# Mutational analysis of a minibinder against GemA

The target is the regulatory protein GemA from Moraxella.

Target sequence: MVAKPKTKAQIERGKLIKLIHVAKRELALDDSTYREVLQNTVGKTSSKDCTMPELRKILDTLKSKGFTVTPKEPQPDVVNHNQPMLDKIGALLADGGYPWAYAKGMAKKMYNKEDLRFCNGDELRGIVAALAYNKKRKT

Starting binder sequence: NNEEEFRELIDKFYGKSREKIAKRYSKRMKKAKSPEERREVRHEYRKAMLKVLRKILKKLDKKGFTSPEAKEVIEELKEWVPELEKKLKQ

Predicted structure:
Amino acid sequence: MVAKPKTKAQIERGKLIKLIHVAKRELALDDSTYREVLQNTVGKTSSKDCTMPELRKILDTLKSKGFTVTPKEPQPDVVNHNQPMLDKIGALLADGGYPWAYAKGMAKKMYNKEDLRFCNGDELRGIVAALAYNKKRKT
Amino acid sequence: NNEEEFRELIDKFYGKSREKIAKRYSKRMKKAKSPEERREVRHEYRKAMLKVLRKILKKLDKKGFTSPEAKEVIEELKEWVPELEKKLKQ
């Protein structure tokens, strides 16, 4: 399956918008200055109207104005190379109606890890498959 | 019906094997004391999983399950195969 477009795309879009709002706050931009940046960068006045490429361009512009993502306070959208697997786990949990605690329990039971953040790529991949497999148990 | 047949097949030829492989992997990773040992354990895990995935995907292809739930599981397992093959070449 080409991934679930509305769920996956909504997650990616939300992450970009959240990071842009963090950048607005970190740069101490008031609303009028922020709207001016949007207008000058992509010709729009609200991030709600922007496409994904436009959102990335806005973030690049804010980075050029001094915004940095520090390693000690990573934003949810800039975590590690396992993020695509974590996103897929989230989508599968939402589809099945399970909380994140369910995936945490799988990590402990299957791989003896206390949290998904401690799982390597092989372990996360196994959890993805287990979640897909467990969904088939519904009647 | 087709959905119950799918569950029985996937449980029998994938579910049990996956659990056994994951348990062995976890025990060996807990005992591993060096990066080299951990790489070896991961390599063996990948080989074991690839063998199981190939076997179950061949069986599932013969049966031709079409329900959305079955297709989702099959797609996830199919995507895993080339990922494992790539990592085993490294």
């Amino acid at each position: 399956m080409v991934a679930k477009p509305k769920t996956k795309a909504q997650i990616e879009r939300g992450k970009l918008i959240k990071l842009i709002h963090v950048a607005k706050r970190e740069l101490a931009l008031d609303d009028s200055t922020y709207r001016e940046v949007l207008q000058n960068t992509v010709g729009k006045t609200s991030s709600k109207d922007c496409t994904m490429p436009e959102l990335r361009k806005i973030l690049d512009t804010l980075k050029s104005k001094g915004f940095t993502v520090t390693p000690k306070e990573p934003q949810p959208d800039v975590v590690n190379h396992n993020q695509p697997m974590l996103d897929k786990i989230g989508a599968l949990l939402a589809d099945g109606g399970y909380p994140w605690a369910y995936a945490k329990g799988m990590a402990k039971k299957m791989y003896n890890k206390e949290d998904l953040r401690f799982c390597n790529g092989d372990e996360l991949r196994g959890i993805v498959a287990a979640l897909a497999y467990n969904k088939k148990r519904k009647t | 019906n087709n959905e119950e047949e799918f569950r029985e097949l996937i449980d029998k030829f994938y579910g049990k094997s996956r659990e056994k492989i994951a348990k062995r992997y976890s025990k060996r990773m807990k005992k591993a004391k060096s990066p080299e040992e951990r790489r070896e354990v991961r390599h063996e895990y990948r080989k074991a999983m690839l063998k199981v995935l190939r076997k179950i995907l061949k069986k599932l292809d013969k049966k031709g399950f079409t329900s959305p739930e079955a297709k989702e599981v099959i797609e996830e397992l199919k995507e895993w195969v080339p990922e494992l093959e790539k990592k085993l070449k490294q």

All structures and effects described here are computed by a structural model and, though plausible, have not been verified by measurement.

## 1. Round one: D11M/W80Q

Asp11, in the binder's first helix, hydrogen-bonds to and rests against target Tyr133. Trp80, in its third helix, covers target Arg125, Gly126 and Ala129. Changing both greatly reduces predicted binding, and no reliable complex emerges. Methionine lacks the carboxylate and glutamine the broad ring, so either loss could be responsible.

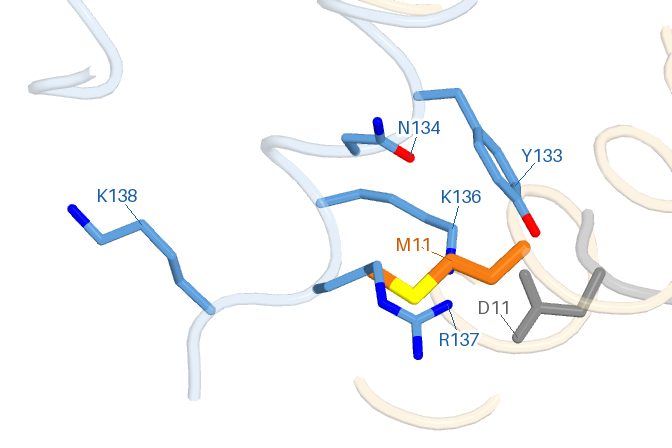
D11M overlaid on the earlier pose near target Tyr133, with the old side chain gray, the new one orange and target residues blue. The close-ups each come from a single predicted structure, whose polar contacts are dashed; some don't hold up in repeat predictions, and the text doesn't count them.

## 2. Round two: R46W

Arg46, in the binder's second helix, lies against target Asp122 and forms a salt bridge with it. Tryptophan is predicted to impair binding severely, leaving the binder's position uncertain. A rigid, neutral ring is probably a poor partner for this carboxylate.

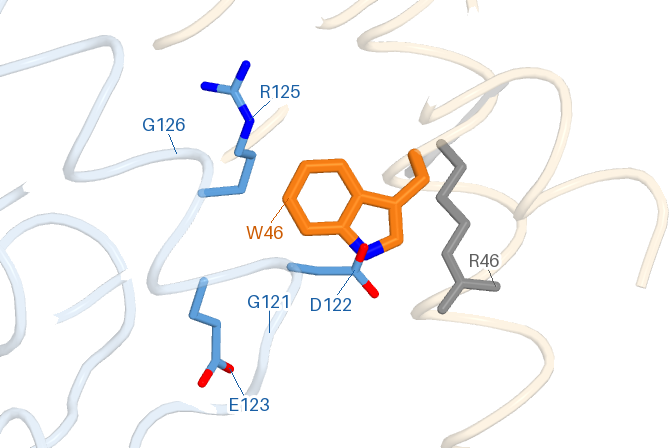
R46W overlaid on the earlier pose, beside target Asp122 and Arg125.

## 3. Round three: K20R

Lys20, in the first helix, has no persistent contact with the target. With arginine, predicted binding is improved, and K20R enters the working design. Arg20 makes no lasting contact either, so the interface does not explain the gain.

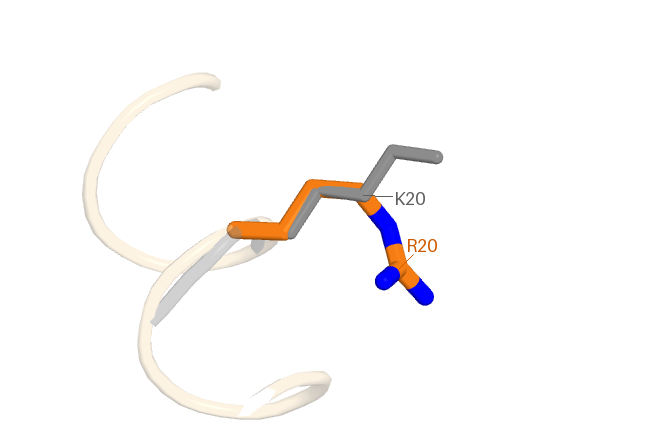
K20R, with the old binder overlaid on the new pose and no target residue close enough to draw.

## 4. Round four: K86R

Lys86, in the third helix, likewise makes no regular target contact. The predicted effect of arginine is negative, and the mutation is dropped. Arg86 stays unengaged, but binder Arg42 loses target Asn120 and Asp122, while binder Tyr45 exchanges packing on Asp122 for packing on target Tyr111. Any link to these changes is indirect.

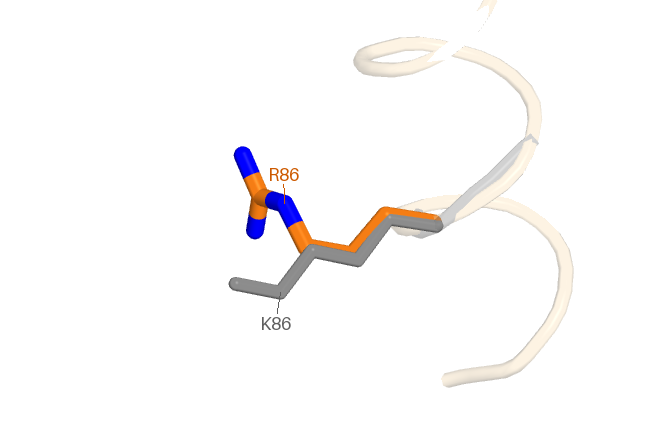
K86R, with the old binder overlaid on the new pose and no target residue within drawing range.

## 5. Round five: R46K

Lysine now replaces Arg46, the partner of target Asp122. Predicted binding is sharply reduced. The binder shifts, and Lys46 pairs with target Asp95 instead. Binder Tyr14 loses target Tyr133, and binder Tyr25 and Arg42 lose target Asn120. With round two, this suggests that the site needs arginine's reach and forked guanidinium group, beyond simple positive charge.

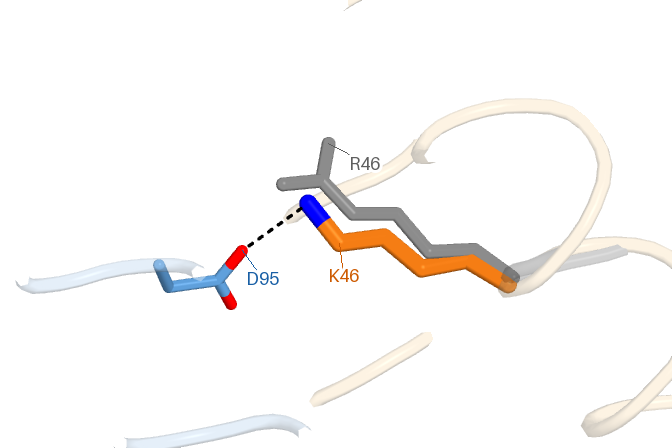
R46K near target Asp95, with the old binder overlaid on the new pose.

## 6. Round six: R7K

In the working design, Arg7 of the first helix lies along target Lys136 and hydrogen-bonds to its backbone. Lysine has a strongly negative predicted effect. It only grazes Lys136, and binder Arg42 again loses target Asn120 and Asp122. At this stage, the hydrogen bond may help steady the whole binder.

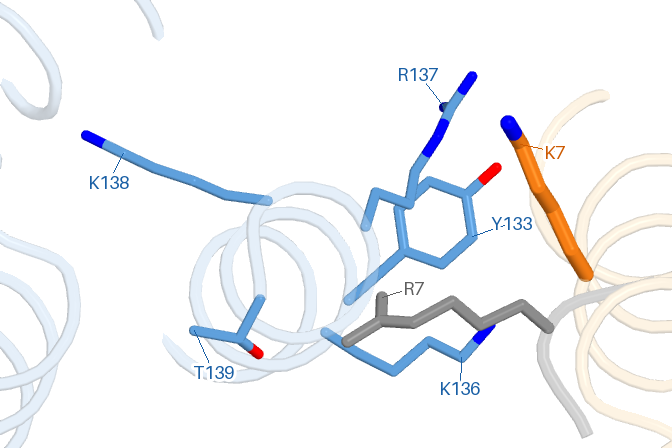
R7K beside target Tyr133, Lys136 and Arg137.

## 7. Round seven: R7Q/Y14I

Arg7, which holds target Lys136, is changed together with Tyr14, which rests on target Tyr133 from the same helix. The pair is predicted to impair binding greatly. Gln7 merely brushes target Tyr133, Lys136 and Arg137, Ile14 has no stable contact, and binder Arg42 loses both partners. Either shorter side chain could account for the loss.

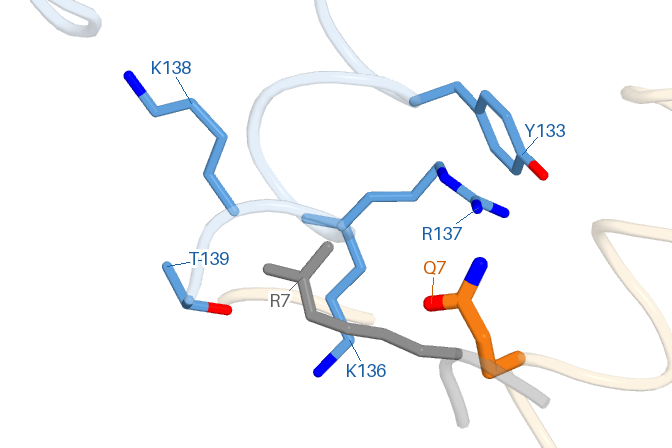
R7Q beside target Tyr133, Lys136 and Arg137.

## 8. Round eight: E72D/W80Q

Glu72, in the third helix, forms salt bridges with target Lys135 and Lys136, despite the like charge of target Asp95 nearby. Trp80 covers target Arg125, Gly126 and Ala129. Predicted binding is heavily reduced, with no dependable placement of the binder. W80Q is shared with round one, which casts suspicion on it, but it is never tested alone.

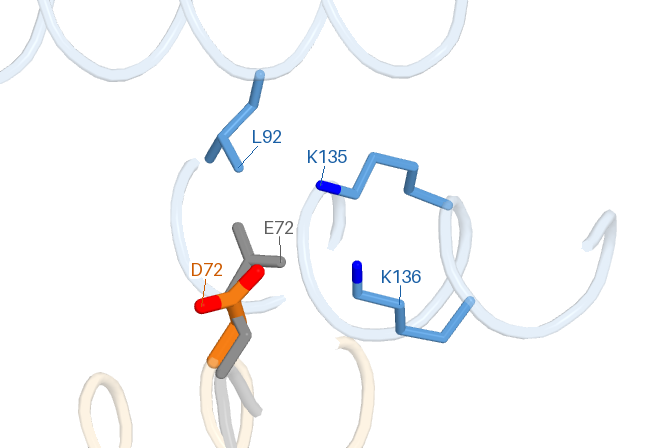
E72D overlaid on the earlier pose, near target Leu92, Lys135 and Lys136.

## 9. Round nine: Y25H

Tyr25, in the first helix, packs against target Tyr111 and Glu123 and hydrogen-bonds to target Asn120 and Glu123. The predicted effect of histidine is large and negative. His25 keeps only Tyr111, although binder Ser26 gains a hydrogen bond to that residue's backbone. The smaller ring probably cannot reach the polar partners of the tyrosine hydroxyl.

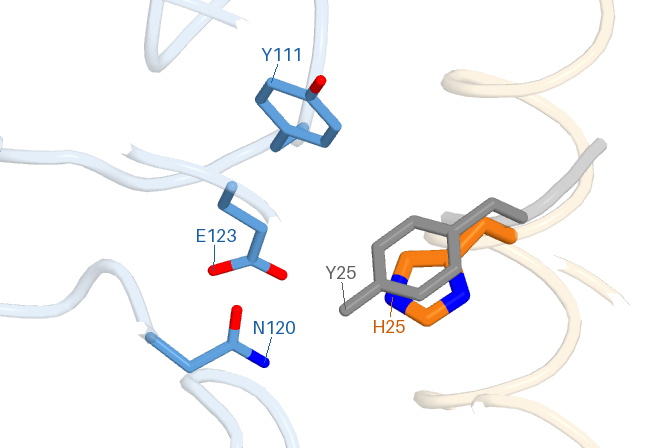
Y25H among target Tyr111, Asn120 and Glu123.

## 10. Round ten: R18W

Arg18, in the first helix, makes only glancing contact with target Met110, Ala130 and Tyr133. Tryptophan greatly reduces predicted binding, and the model finds no convincing arrangement. The space may admit a flexible chain but not a bulky ring.

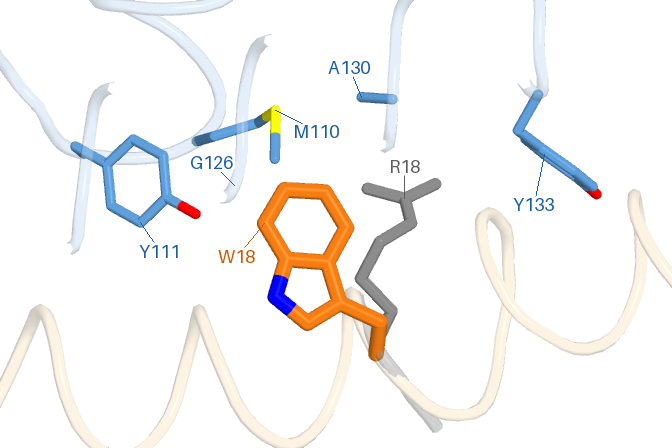
R18W overlaid on the earlier pose, near target Met110, Ala130 and Tyr133.

## 11. Round eleven: Y14A

Tyr14, which rests on target Tyr133, is now mutated alone. Alanine is predicted to impair binding markedly. Ala14 still touches Tyr133, while binder Arg42 loses target Asn120. A methyl group presumably offers too little surface, consistent with the isoleucine result in round seven.

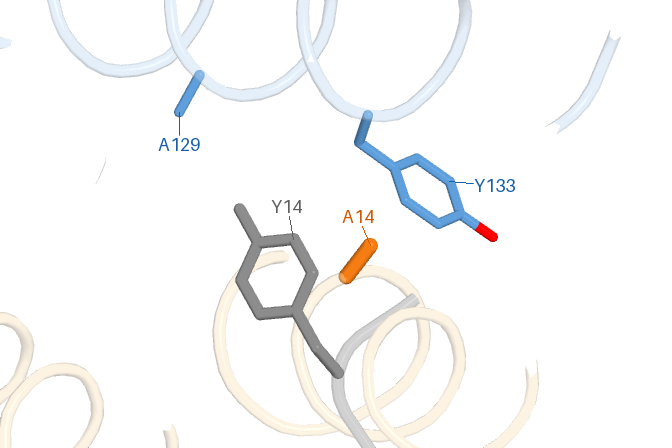
Y14A near target Ala129 and Tyr133.

## 12. Round twelve: K87L

Lys87, late in the third helix, forms a salt bridge with target Asp122 in the working design. With leucine, predicted binding is drastically reduced and no trustworthy complex results. Leucine cannot pair with a carboxylate, which suggests that Asp122 needs this partner as well as those from the binder's second helix.

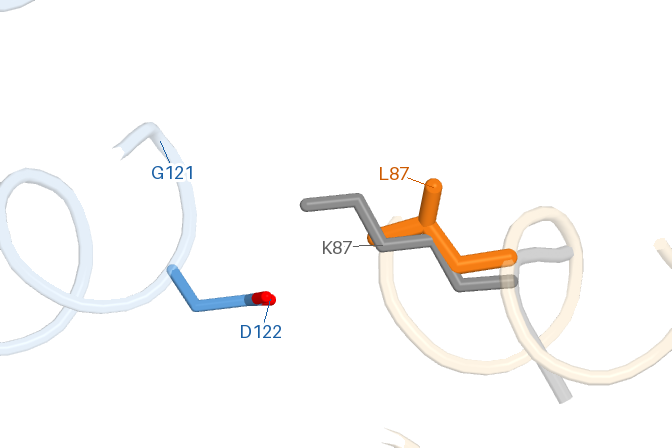
K87L beside target Gly121 and Asp122.

## 13. Round thirteen: E69W

Glu69, early in the third helix, lies against target Lys136. Tryptophan is predicted to improve binding and joins the working design. Trp69 keeps that contact and adds a hydrogen bond to the backbone of target Ala132, although binder Glu76 loses its backbone hydrogen bond to target Arg125. The indole probably suits this site because it can both cover the lysine's hydrocarbon chain and donate a hydrogen bond.

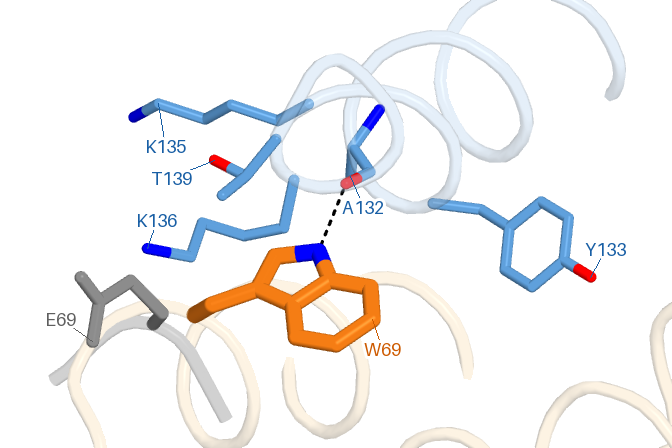
E69W near target Ala132, Tyr133 and Lys136.

## 14. Round fourteen: I10M/G15V

In the first helix, Ile10 packs against target Tyr133, while Gly15 scarcely reaches it. The predicted effect of the pair is positive, and both mutations are carried forward. Met10 and Val15 each contact Tyr133, as do binder Phe6 and the backbone of binder Arg7. Binder Arg18 settles against target Met110. Meanwhile, binder Tyr14 leaves Tyr133, and binder Glu79 loses a salt bridge to target Arg125. Fuller nonpolar enclosure of Tyr133 may explain the gain, but the two contributions cannot be separated.

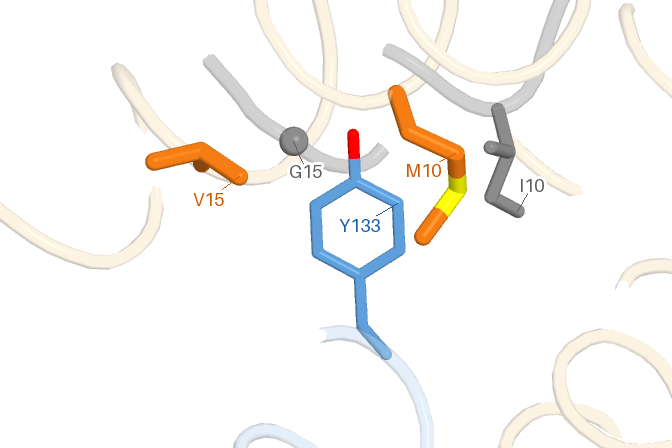
I10M/G15V around target Tyr133.

## 15. Round fifteen: S26T

Ser26, in the first helix, touches target Tyr111. Threonine leaves predicted binding essentially unchanged and is not retained. It preserves the contact and hydrogen-bonds to the backbone of target Met110, as serine does in the starting design. Either small hydroxyl-bearing residue seems to fit.

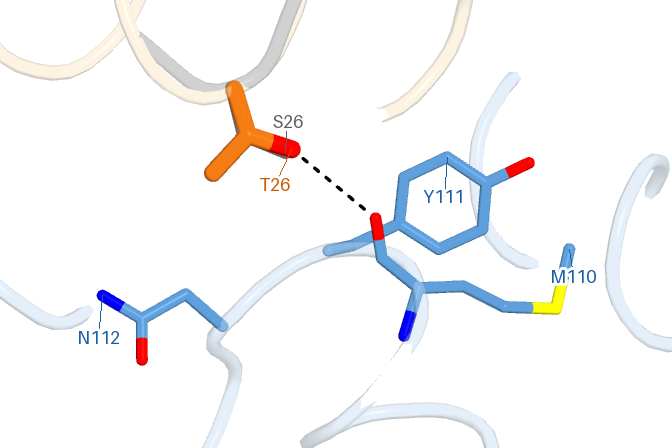
S26T near target Met110, Tyr111 and Asn112, with the old binder overlaid on the new pose.

## 16. Round sixteen: K86R

Lys86, still without a regular target contact, is again replaced by arginine. This time the predicted effect is about neutral, and lysine stays. Arg86 remains unengaged. Binder Val73 gains target Ala132, while binder Glu76 loses packing on target Val128 and Ala132 and a backbone hydrogen bond to target Arg125. These contacts do not explain the difference from round four.

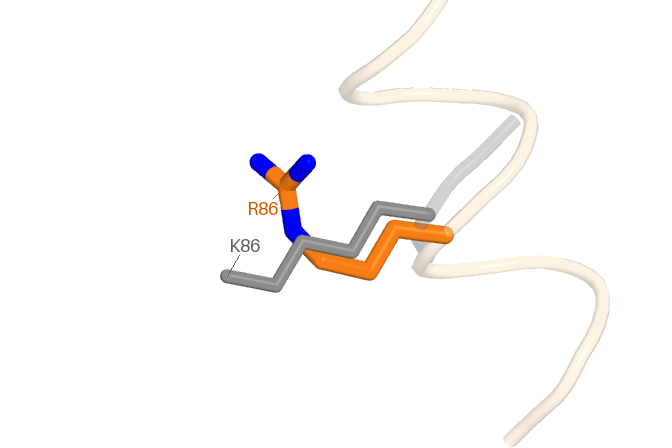
K86R, with no target residue near enough to draw.

## 17. Round seventeen: R7E

Arg7 now hydrogen-bonds to target Tyr133 through its own backbone, and to the backbone of target Lys136 through its side chain. Despite the charge reversal, predicted binding is largely unchanged with glutamate, and the working design keeps arginine. Glu7 retains only the bond to Tyr133. The contacts added in rounds thirteen and fourteen may have made the Lys136 bond dispensable since round six, although different replacements on different backgrounds cannot establish this.

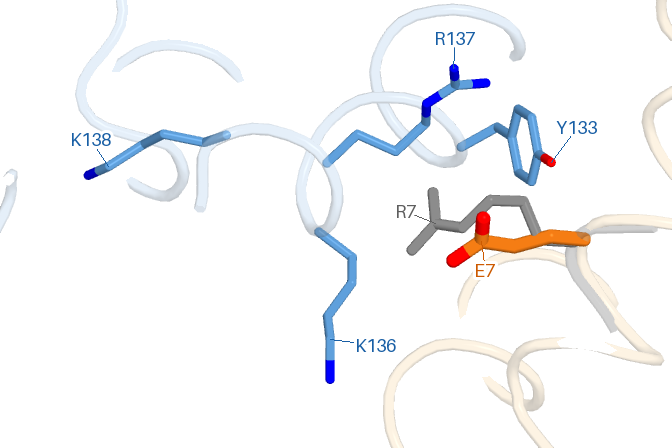
R7E beside target Tyr133, Lys136 and Arg137.

## The resulting design and what GemA favors

The best design carries I10M/G15V/K20R/E69W. Its predicted binding is greatly improved over the start, and its interface is modelled with confidence.

Final binder sequence: NNEEEFRELMDKFYVKSRERIAKRYSKRMKKAKSPEERREVRHEYRKAMLKVLRKILKKLDKKGFTSPWAKEVIEELKEWVPELEKKLKQ

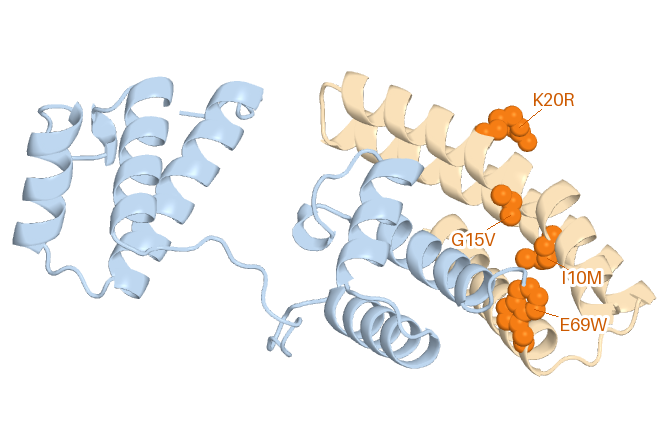
The final complex, with the target pale blue, the binder pale orange and side chains that differ from the start as orange spheres.

The predictions favor nonpolar packing around target Tyr133, supplied by binder Phe6, Met10, Val15, Trp69 and Val73, with a hydrogen bond from binder Asp11. Trp69 extends this patch to target Ala132 and Lys136. Target Asp122 favors positive partners, namely binder Arg42, Arg46 and Lys87, with arginine preferred to lysine at position 46. Binder position 25 favors a tyrosine that spans target Tyr111, Asn120 and Glu123, while position 26 accepts serine or threonine.

Along the third helix, binder Trp80 covers target Gly126 and Ala129, and binder Glu72, Glu76 and Glu83 between them meet target Lys135, Lys88 and Arg125. These contacts persist, but none of these residues is tested alone. Binder Arg20 is favored for reasons the contacts leave open.

The predictions argue against hydrophobic replacements at binder positions 46 and 87, tryptophan at 18 and histidine at 25. They also disfavor shortening Arg7 or Tyr14, at least before the packing around target Tyr133 has been built up.